# Antibody Fv designs against a Pseudomonas DUF7660 domain-containing protein

The target is a DUF7660 domain-containing protein from Pseudomonas.

Target sequence: MTMSVDLDELLERVTDEQSFIEFVAALGADFSRERALEKATPSSAYQAGALGWENGSVDTFLDAAAAWAMATSRNAQADAAVSNVWQRCAEILLAGKFYE

Starting Fv, numbered sequentially along each chain: VH: QVQLVQSGGEVKKPGASVKVSCKASGYTIRLFPHSWVRQAPGQGLEWMGWINPYDGATNYEQKFQGRVTMTTDTSTGTAYMELRSLTSDDTAVYYCARHLFDKDIYEFLNAMGVWGQGTTVTVSS VL: DIQLTQSPDSLAVSLGERATINCKSSQSLFDSKNQKNYLAWYQQKPGQPPKLLIYWADKRESGVPDRFSGSGSGTDFTLTISSLQAEDVAVYYCQQFLQDPTTFGGGTKVDIK

Modelled complex:
Amino acid sequence: MTMSVDLDELLERVTDEQSFIEFVAALGADFSRERALEKATPSSAYQAGALGWENGSVDTFLDAAAAWAMATSRNAQADAAVSNVWQRCAEILLAGKFYE
Amino acid sequence: QVQLVQSGGEVKKPGASVKVSCKASGYTIRLFPHSWVRQAPGQGLEWMGWINPYDGATNYEQKFQGRVTMTTDTSTGTAYMELRSLTSDDTAVYYCARHLFDKDIYEFLNAMGVWGQGTTVTVSS
Amino acid sequence: DIQLTQSPDSLAVSLGERATINCKSSQSLFDSKNQKNYLAWYQQKPGQPPKLLIYWADKRESGVPDRFSGSGSGTDFTLTISSLQAEDVAVYYCQQFLQDPTTFGGGTKVDIK
């Protein structure tokens, strides 16, 4: 029923610098928690980690975030989608988790 | 762990509407485009449309324009497809599917890598 | 709209033998900007959703056995199963994803002879 409610719920509430900082901290904690879980029960090299992380290094994380940002900025039908730059930045960072 | 789980089968009378749900798990639905595809008994695959939750954009196949509405509830991670004014020709299995992303060309592709299990909708008088 | 024609409609192939499925597009699927053919192949077993096998005409999706290969360019494409296994009995569909509306071929049923 419930997906990654902590990060997804925090994302929905990102409206200003403070809530963005809280999101960034939560994203980092999510990765730390996955590293701890992977140490106990390793996933294969081709699988996402226990909490869904597909990118385990800074370069692949940033590459995925940038690629997602580029793909979604070229969507001509998105004119009303984002009025909140802090939430957009949070989305870009979250995308770095998933796009390997 | 990445998966799409759809609502159960439904039996409808002509003229009614159906709303099929598609629950995403293992990823953040808001970040990915999704399509709905249907398959009538013994027939091939028919694309109905896509939705981009991150910007709200939709594109419906012309045949369904005016009868279909695709939405996403990002707080529950669930996509919905509603088809109105049903006829017996709408009897089919309805699938939701997540689009692929290609990082090398920075594009979402209308090829579909993750599929729900399907929802059978039967329209009979 | 781009129409895809698959052939044959069905085929029966002995275990361990090669199965060849063709897909012909009414328009070229090659995009010169990306240098890619916008064609995918799916496998569908009875009672199951389609499963993506190949995209970009020749790129295998992760976890797909290497006996499945795709080839072709422009308007003519082929899915080859180099050594048919019992679990490969299914209907196979091609899909063009160059332009909306994305469209599928009519399917090719593969059985064991």

All structures and effects on binding described here are computed predictions, not experimental measurements.

Mutant 1 makes the changes heavy R30K and Y106Q. Heavy R30, in CDR-H1, forms salt bridges with target E12 and E91 and hydrogen-bonds to Q87; heavy Y106, in CDR-H3, rests against target A67 and M70. Predicted affinity rises over the starting design, and this mutant becomes the current lead. The lysine keeps only the E91 bridge, the glutamine preserves the tyrosine's contacts, and heavy Y54 gains hydrogen bonds to target R88 and E91. Those bonds may explain the gain, though neither change can be credited alone.

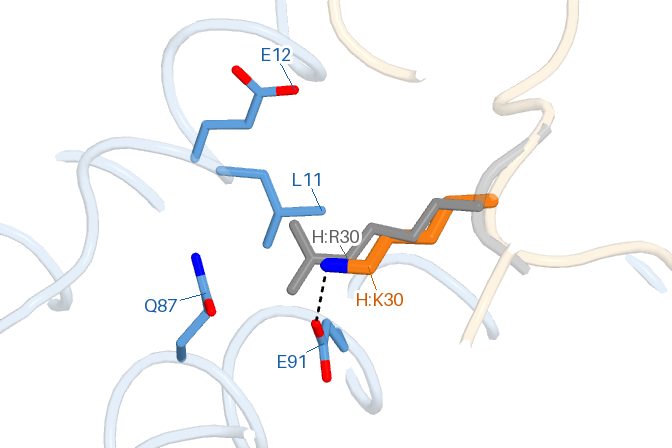
Heavy R30K beside target L11, E12, Q87 and E91, with the old side chain gray, the new one orange and target residues blue. Here and below, any dashes link polar atoms that lie close in one sampled model; the text follows the consensus of the predictions, so the two can differ.

Mutant 2 combines heavy F32K and light S62D. Heavy F32 lies against target F98 and Y99, while light S62, in CDR-L2, grazes target Y46. The pair renders the binder less potent in the model and is dropped. The lysine retains only Y99, and the aspartate meets Y46 but sits near target E100. Charge beside an aromatic patch or repulsion between the acids could be responsible.

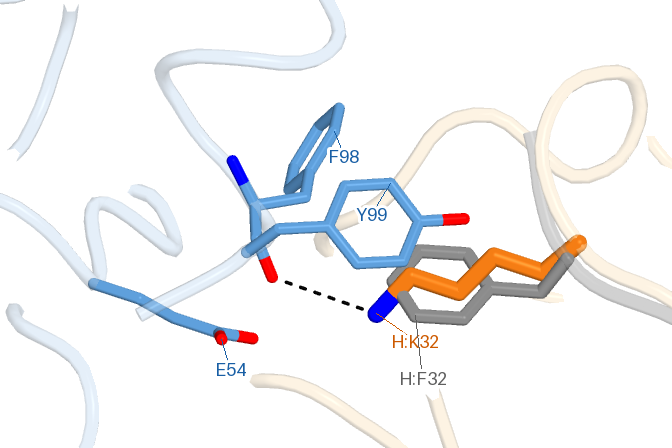
Heavy F32K with target E54, F98 and Y99.

Mutant 3 carries heavy D55A and F101L. Heavy D55, in CDR-H2, skims target N75; heavy F101, in CDR-H3, contacts target A67, W68, A71 and Y99. This mutant is predicted to bind more strongly than the current lead and replaces it. The leucine keeps all but A71, the alanine stays peripheral, and heavy Q1 and V2 gain contacts with target A48, G49 and E54. A smaller hydrophobic residue or the removal of a charge may let the antibody seat better.

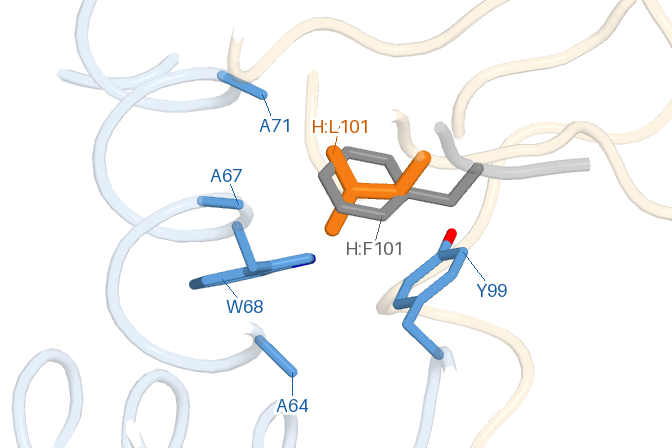
Heavy F101L with target A67, W68, A71 and Y99.

Mutant 4 introduces heavy L31I and L101M. Heavy L31 nestles among target W68, E91, L94 and A95, and heavy L101 touches target A67, W68 and Y99. Computed binding is weaker, so the current lead stands. The methionine keeps the same partners, the isoleucine trades E91 for Y99, and heavy Q1 and V2 lose their recent gains. Both changes preserve hydrophobicity, so side-chain shape may be the issue.

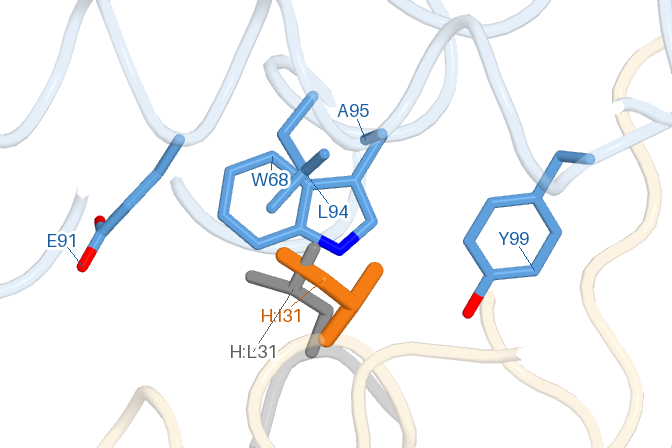
Heavy L31I with target W68, E91, L94, A95 and Y99.

Mutant 5 pairs heavy K30V with F32Y. In the current lead, heavy K30 bridges to target E12 and E91, and heavy F32 contacts target F98 and Y99. The mutant behaves as a severely compromised binder in the prediction and is discarded. Valine forms no salt bridges, and the tyrosine only brushes the target's aromatic pair. Losing the positive charge between the glutamates is a plausible major cost, although it is not isolated here.

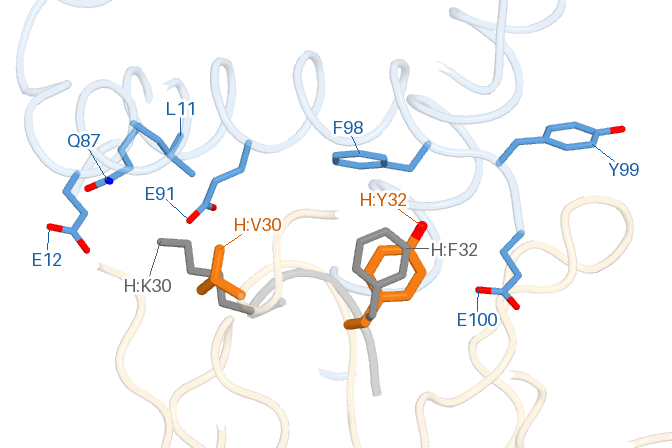
Heavy K30V and F32Y with target E12, E91, F98 and Y99.

Mutant 6 has heavy K103R and Q106D. Heavy K103 runs along target D63, A64, A67 and E100 and bonds to the Y99 backbone; heavy Q106 touches target A67 and M70. Against the current lead, the pair likely loses on predicted binding and is not kept. The arginine gains a salt bridge to D63 but leaves A67 and Y99, while the aspartate keeps the glutamine's contacts. Placing an acid against nonpolar A67 and M70 may outweigh the new bridge.

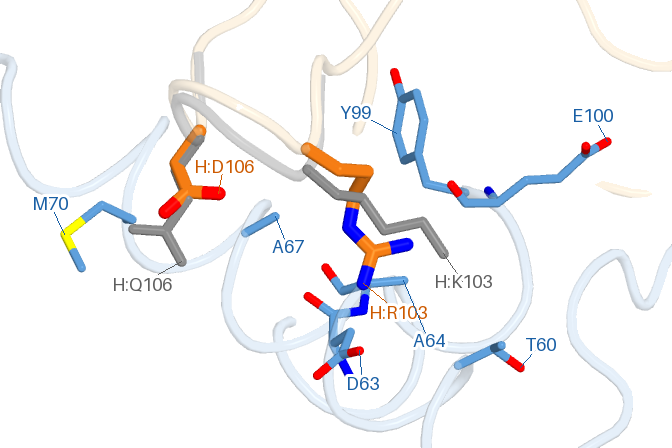
Heavy K103R and Q106D with target D63, A67, M70, Y99 and E100.

Mutant 7 combines heavy F32Y and light S62D. Heavy F32 sits against target F98 and Y99, and light S62 is just within reach of target E100. Predicted affinity falls, leaving the current lead in place. The tyrosine contacts only F98, and the aspartate meets target Y46. Each change has now appeared in another weaker pair, so either the added hydroxyl or the added acid could be at fault.

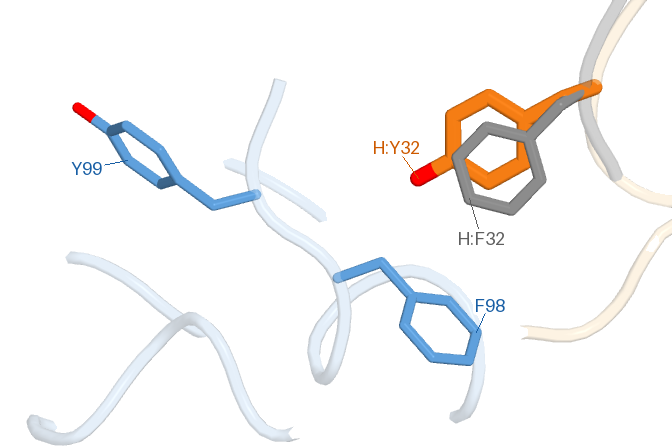
Heavy F32Y with target F98 and Y99.

Mutant 8 makes heavy T28I and Y54V. Heavy T28 hydrogen-bonds to target D8 and touches L94; heavy Y54 lies against target W68 and T72 and bonds to R88 and E91. These changes render the modelled binder less potent and are dropped. The isoleucine keeps the packing without the D8 bond, and the valine reaches only T72. Neither has a hydroxyl, which probably accounts for part of the loss.

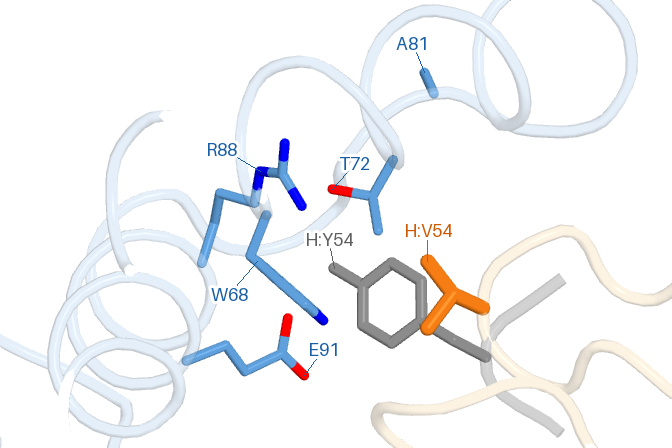
Heavy Y54V with target W68, T72, R88 and E91.

Mutant 9 carries heavy T28H and D102L. Heavy T28 contacts target D8 and L94, whereas heavy D102 hardly reaches target A67. The mutant is predicted to bind far less strongly than the current lead and is set aside. The histidine keeps the D8 bond and adds F98, and the leucine's backbone bonds to target Y99. Heavy Q1 and V2 lose contacts, but the contacts do not explain so large a drop.

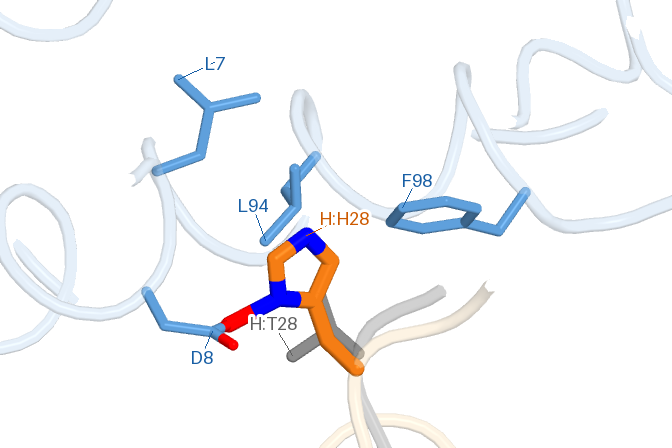
Heavy T28H with target L7, D8, L94 and F98.

Mutant 10 has the single change heavy L31F. The leucine sits among target W68, E91, L94 and A95, with a backbone hydrogen bond to W68. Computed binding is about as strong as that of the current lead, which is retained. The phenylalanine keeps these contacts and adds target L11 and F98, while heavy T28 loses target L94. The pocket seems to accept a larger hydrophobic group without rewarding it.

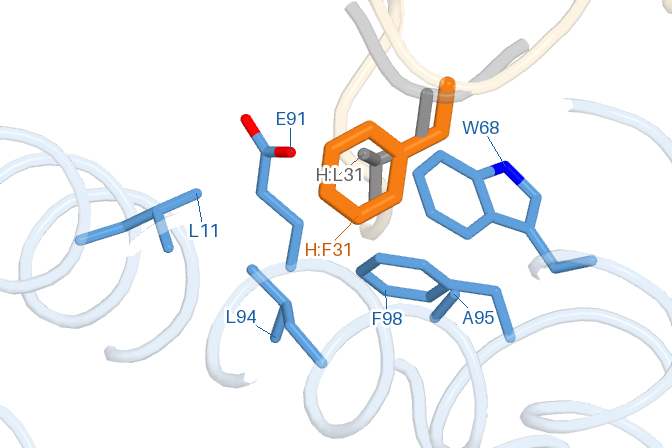
Heavy L31F with target L11, W68, E91, L94, A95 and F98.

Mutant 11 is heavy Y54W alone. The tyrosine ring contacts target W68 and T72, and the residue hydrogen-bonds to R88 and E91. The mutant behaves as a compromised binder in the model and is not kept. Tryptophan retains only T72. Aromatic character is apparently not enough, and the site likely needs tyrosine's shape and terminal hydroxyl.

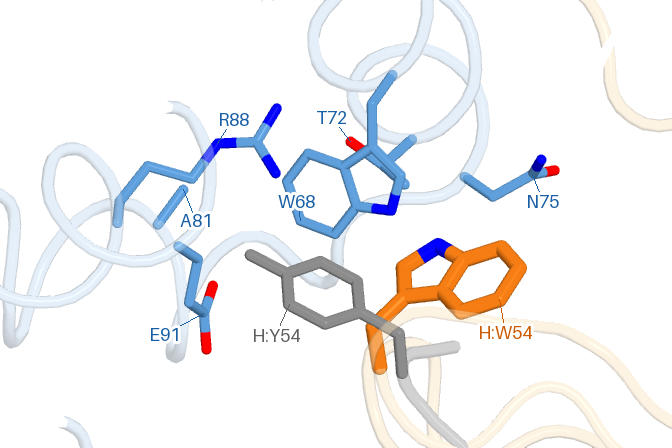
Heavy Y54W with target W68, T72, R88 and E91.

Mutant 12 is heavy F32I alone, replacing the ring that touches target F98 and Y99. It likely wins on predicted binding and becomes the current lead. The isoleucine contacts only Y99, and heavy K103 gains a hydrogen bond to the backbone of target T60. Lysine at heavy 32 also kept only Y99, so the advantage may lie in being compact and nonpolar.

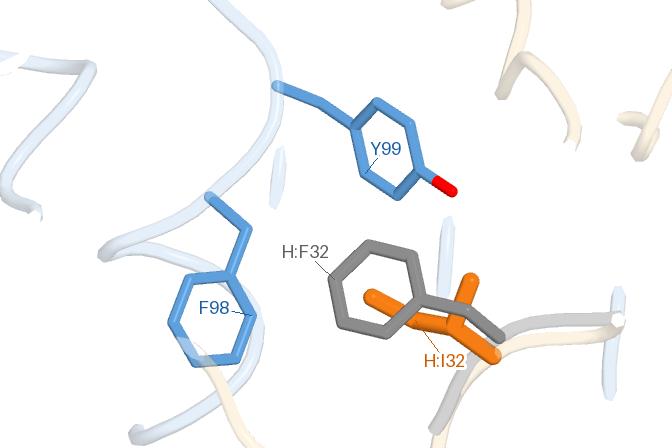
Heavy F32I with target F98 and Y99.

Mutant 13 combines heavy Y27F and light S62G. Heavy Y27 leans on target F98, and light S62 now hydrogen-bonds to target E100. Predicted affinity stays about level, and the current lead is unchanged. The phenylalanine keeps F98, while the glycine gives up the E100 bond. Neither hydroxyl seems essential, unless the two effects cancel.

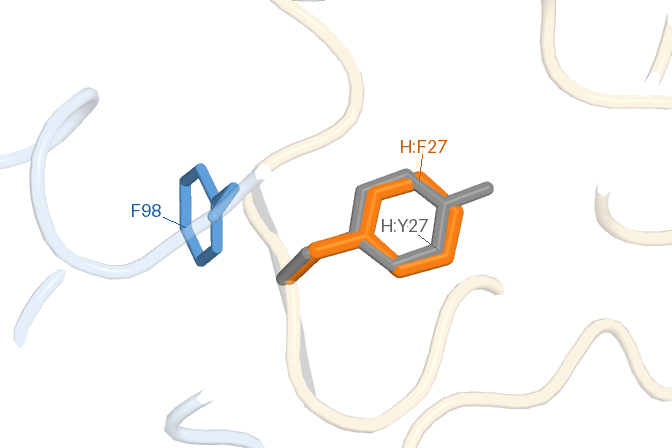
Heavy Y27F with target F98.

Mutant 14 introduces heavy Y54R and D102T. Heavy Y54 spans target W68, T72, R88 and E91, and heavy D102 grazes target A67. The pair renders the binder less potent in the prediction and is dropped. The threonine stays marginal, and the arginine forms salt bridges with target D79 and E91 but comes close to R88. Repulsion there may offset the bridges, whereas a neutral hydroxyl can serve both R88 and E91.

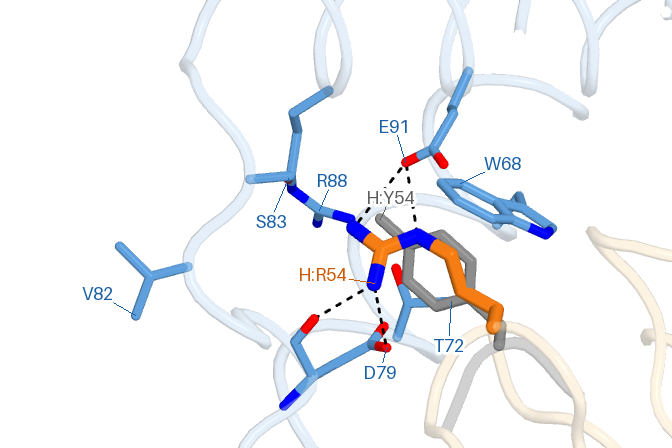
Heavy Y54R with target W68, D79, R88 and E91.

Mutant 15 makes heavy L101F and Q106G. Heavy L101 contacts target A67, W68 and Y99; heavy Q106 touches target A67 and M70, and its backbone bonds to A71 and R74. This mutant is predicted to bind far less strongly than the current lead and is discarded. The phenylalanine regains A71, but the glycine keeps only the R74 bond. Earlier leads tolerated phenylalanine, so lost packing and extra loop flexibility at heavy 106 are the likelier causes.

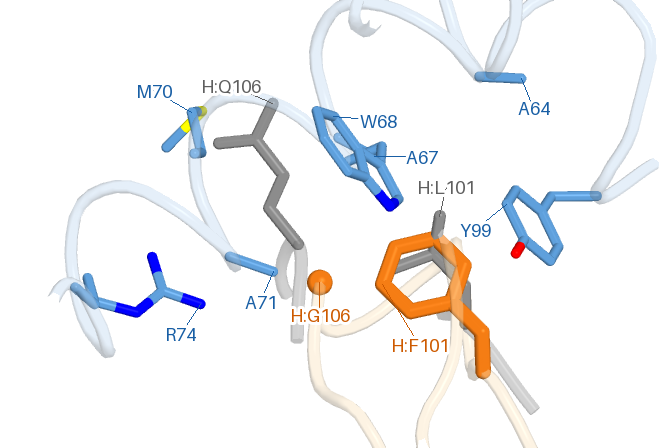
Heavy L101F and Q106G with target A67, W68, M70, A71, R74 and Y99.

Mutant 16 carries heavy Y27M and I105F. Heavy Y27 rests on target F98, and heavy I105 makes only glancing contact with target R74. Computed binding roughly matches the current lead, so the changes are not adopted. The methionine keeps F98, and the phenylalanine bonds to R74 through its backbone. Both positions appear tolerant of other hydrophobic side chains.

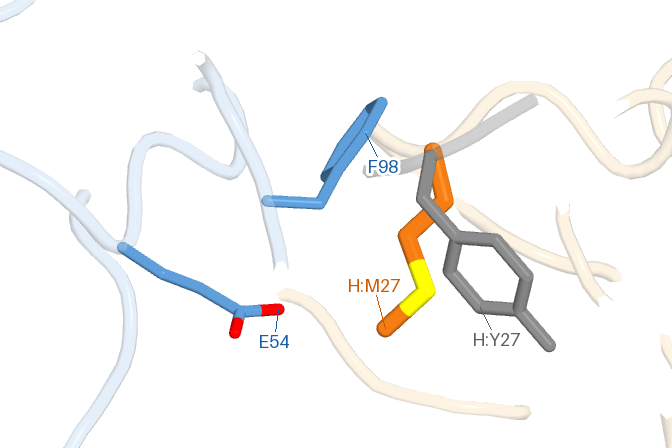
Heavy Y27M with target E54 and F98.

Mutant 17 pairs heavy Y54D with R98N. Heavy Y54 touches target W68 and T72 and bonds to R88 and E91; heavy R98, in CDR-H3, forms a salt bridge with target E54 and lies against Y99. The mutant behaves as a severely compromised binder in the model and is dropped. The aspartate only skims target N75, and the asparagine makes no lasting contact. The shorter side chains probably remove two anchors at once.

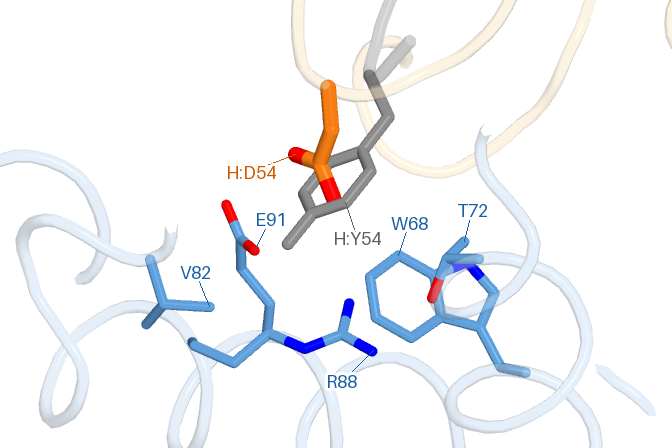
Heavy Y54D with target W68, T72, R88 and E91.

The best design overall is mutant 12, carrying heavy R30K, F32I, D55A, F101L and Y106Q. Its interface is confidently modelled, and it is predicted to bind far better than the starting Fv.

Final sequence: VH: QVQLVQSGGEVKKPGASVKVSCKASGYTIKLIPHSWVRQAPGQGLEWMGWINPYAGATNYEQKFQGRVTMTTDTSTGTAYMELRSLTSDDTAVYYCARHLLDKDIQEFLNAMGVWGQGTTVTVSS VL: DIQLTQSPDSLAVSLGERATINCKSSQSLFDSKNQKNYLAWYQQKPGQPPKLLIYWADKRESGVPDRFSGSGSGTDFTLTISSLQAEDVAVYYCQQFLQDPTTFGGGTKVDIK

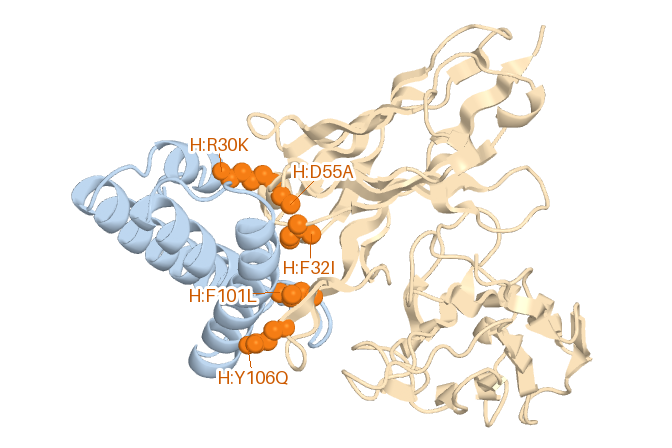
The final complex, with the target pale blue, the binder pale orange and side chains that differ from the start as orange spheres.

The predictions favor an interface carried almost entirely by the heavy chain. Its hydrophobic center covers target A67, W68, L94, F98 and Y99, with leucine or phenylalanine at heavy 31, isoleucine at heavy 32, leucine at heavy 101 and the unvaried heavy F108. Heavy 27 accepts tyrosine, phenylalanine or methionine. Around this center, the predictions favor heavy T28 at target D8, heavy K30 between target E12 and E91, heavy R98 at target E54, heavy K103 near target D63 and E100, and heavy Q106 over target A67 and M70. Tyrosine at heavy 54, linking target R88 and E91, outperforms every mutant that replaces it.

The models argue against removing the positive charges at heavy 30 and 98, placing lysine or tyrosine at heavy 32, placing glycine or aspartate at heavy 106, and adding an acid at light 62, although all of this evidence comes from paired changes. Most weaker mutants also loosen the hold of heavy Q1 and V2 near target A48 and G49. Extra contacts or salt bridges do not by themselves improve predicted binding.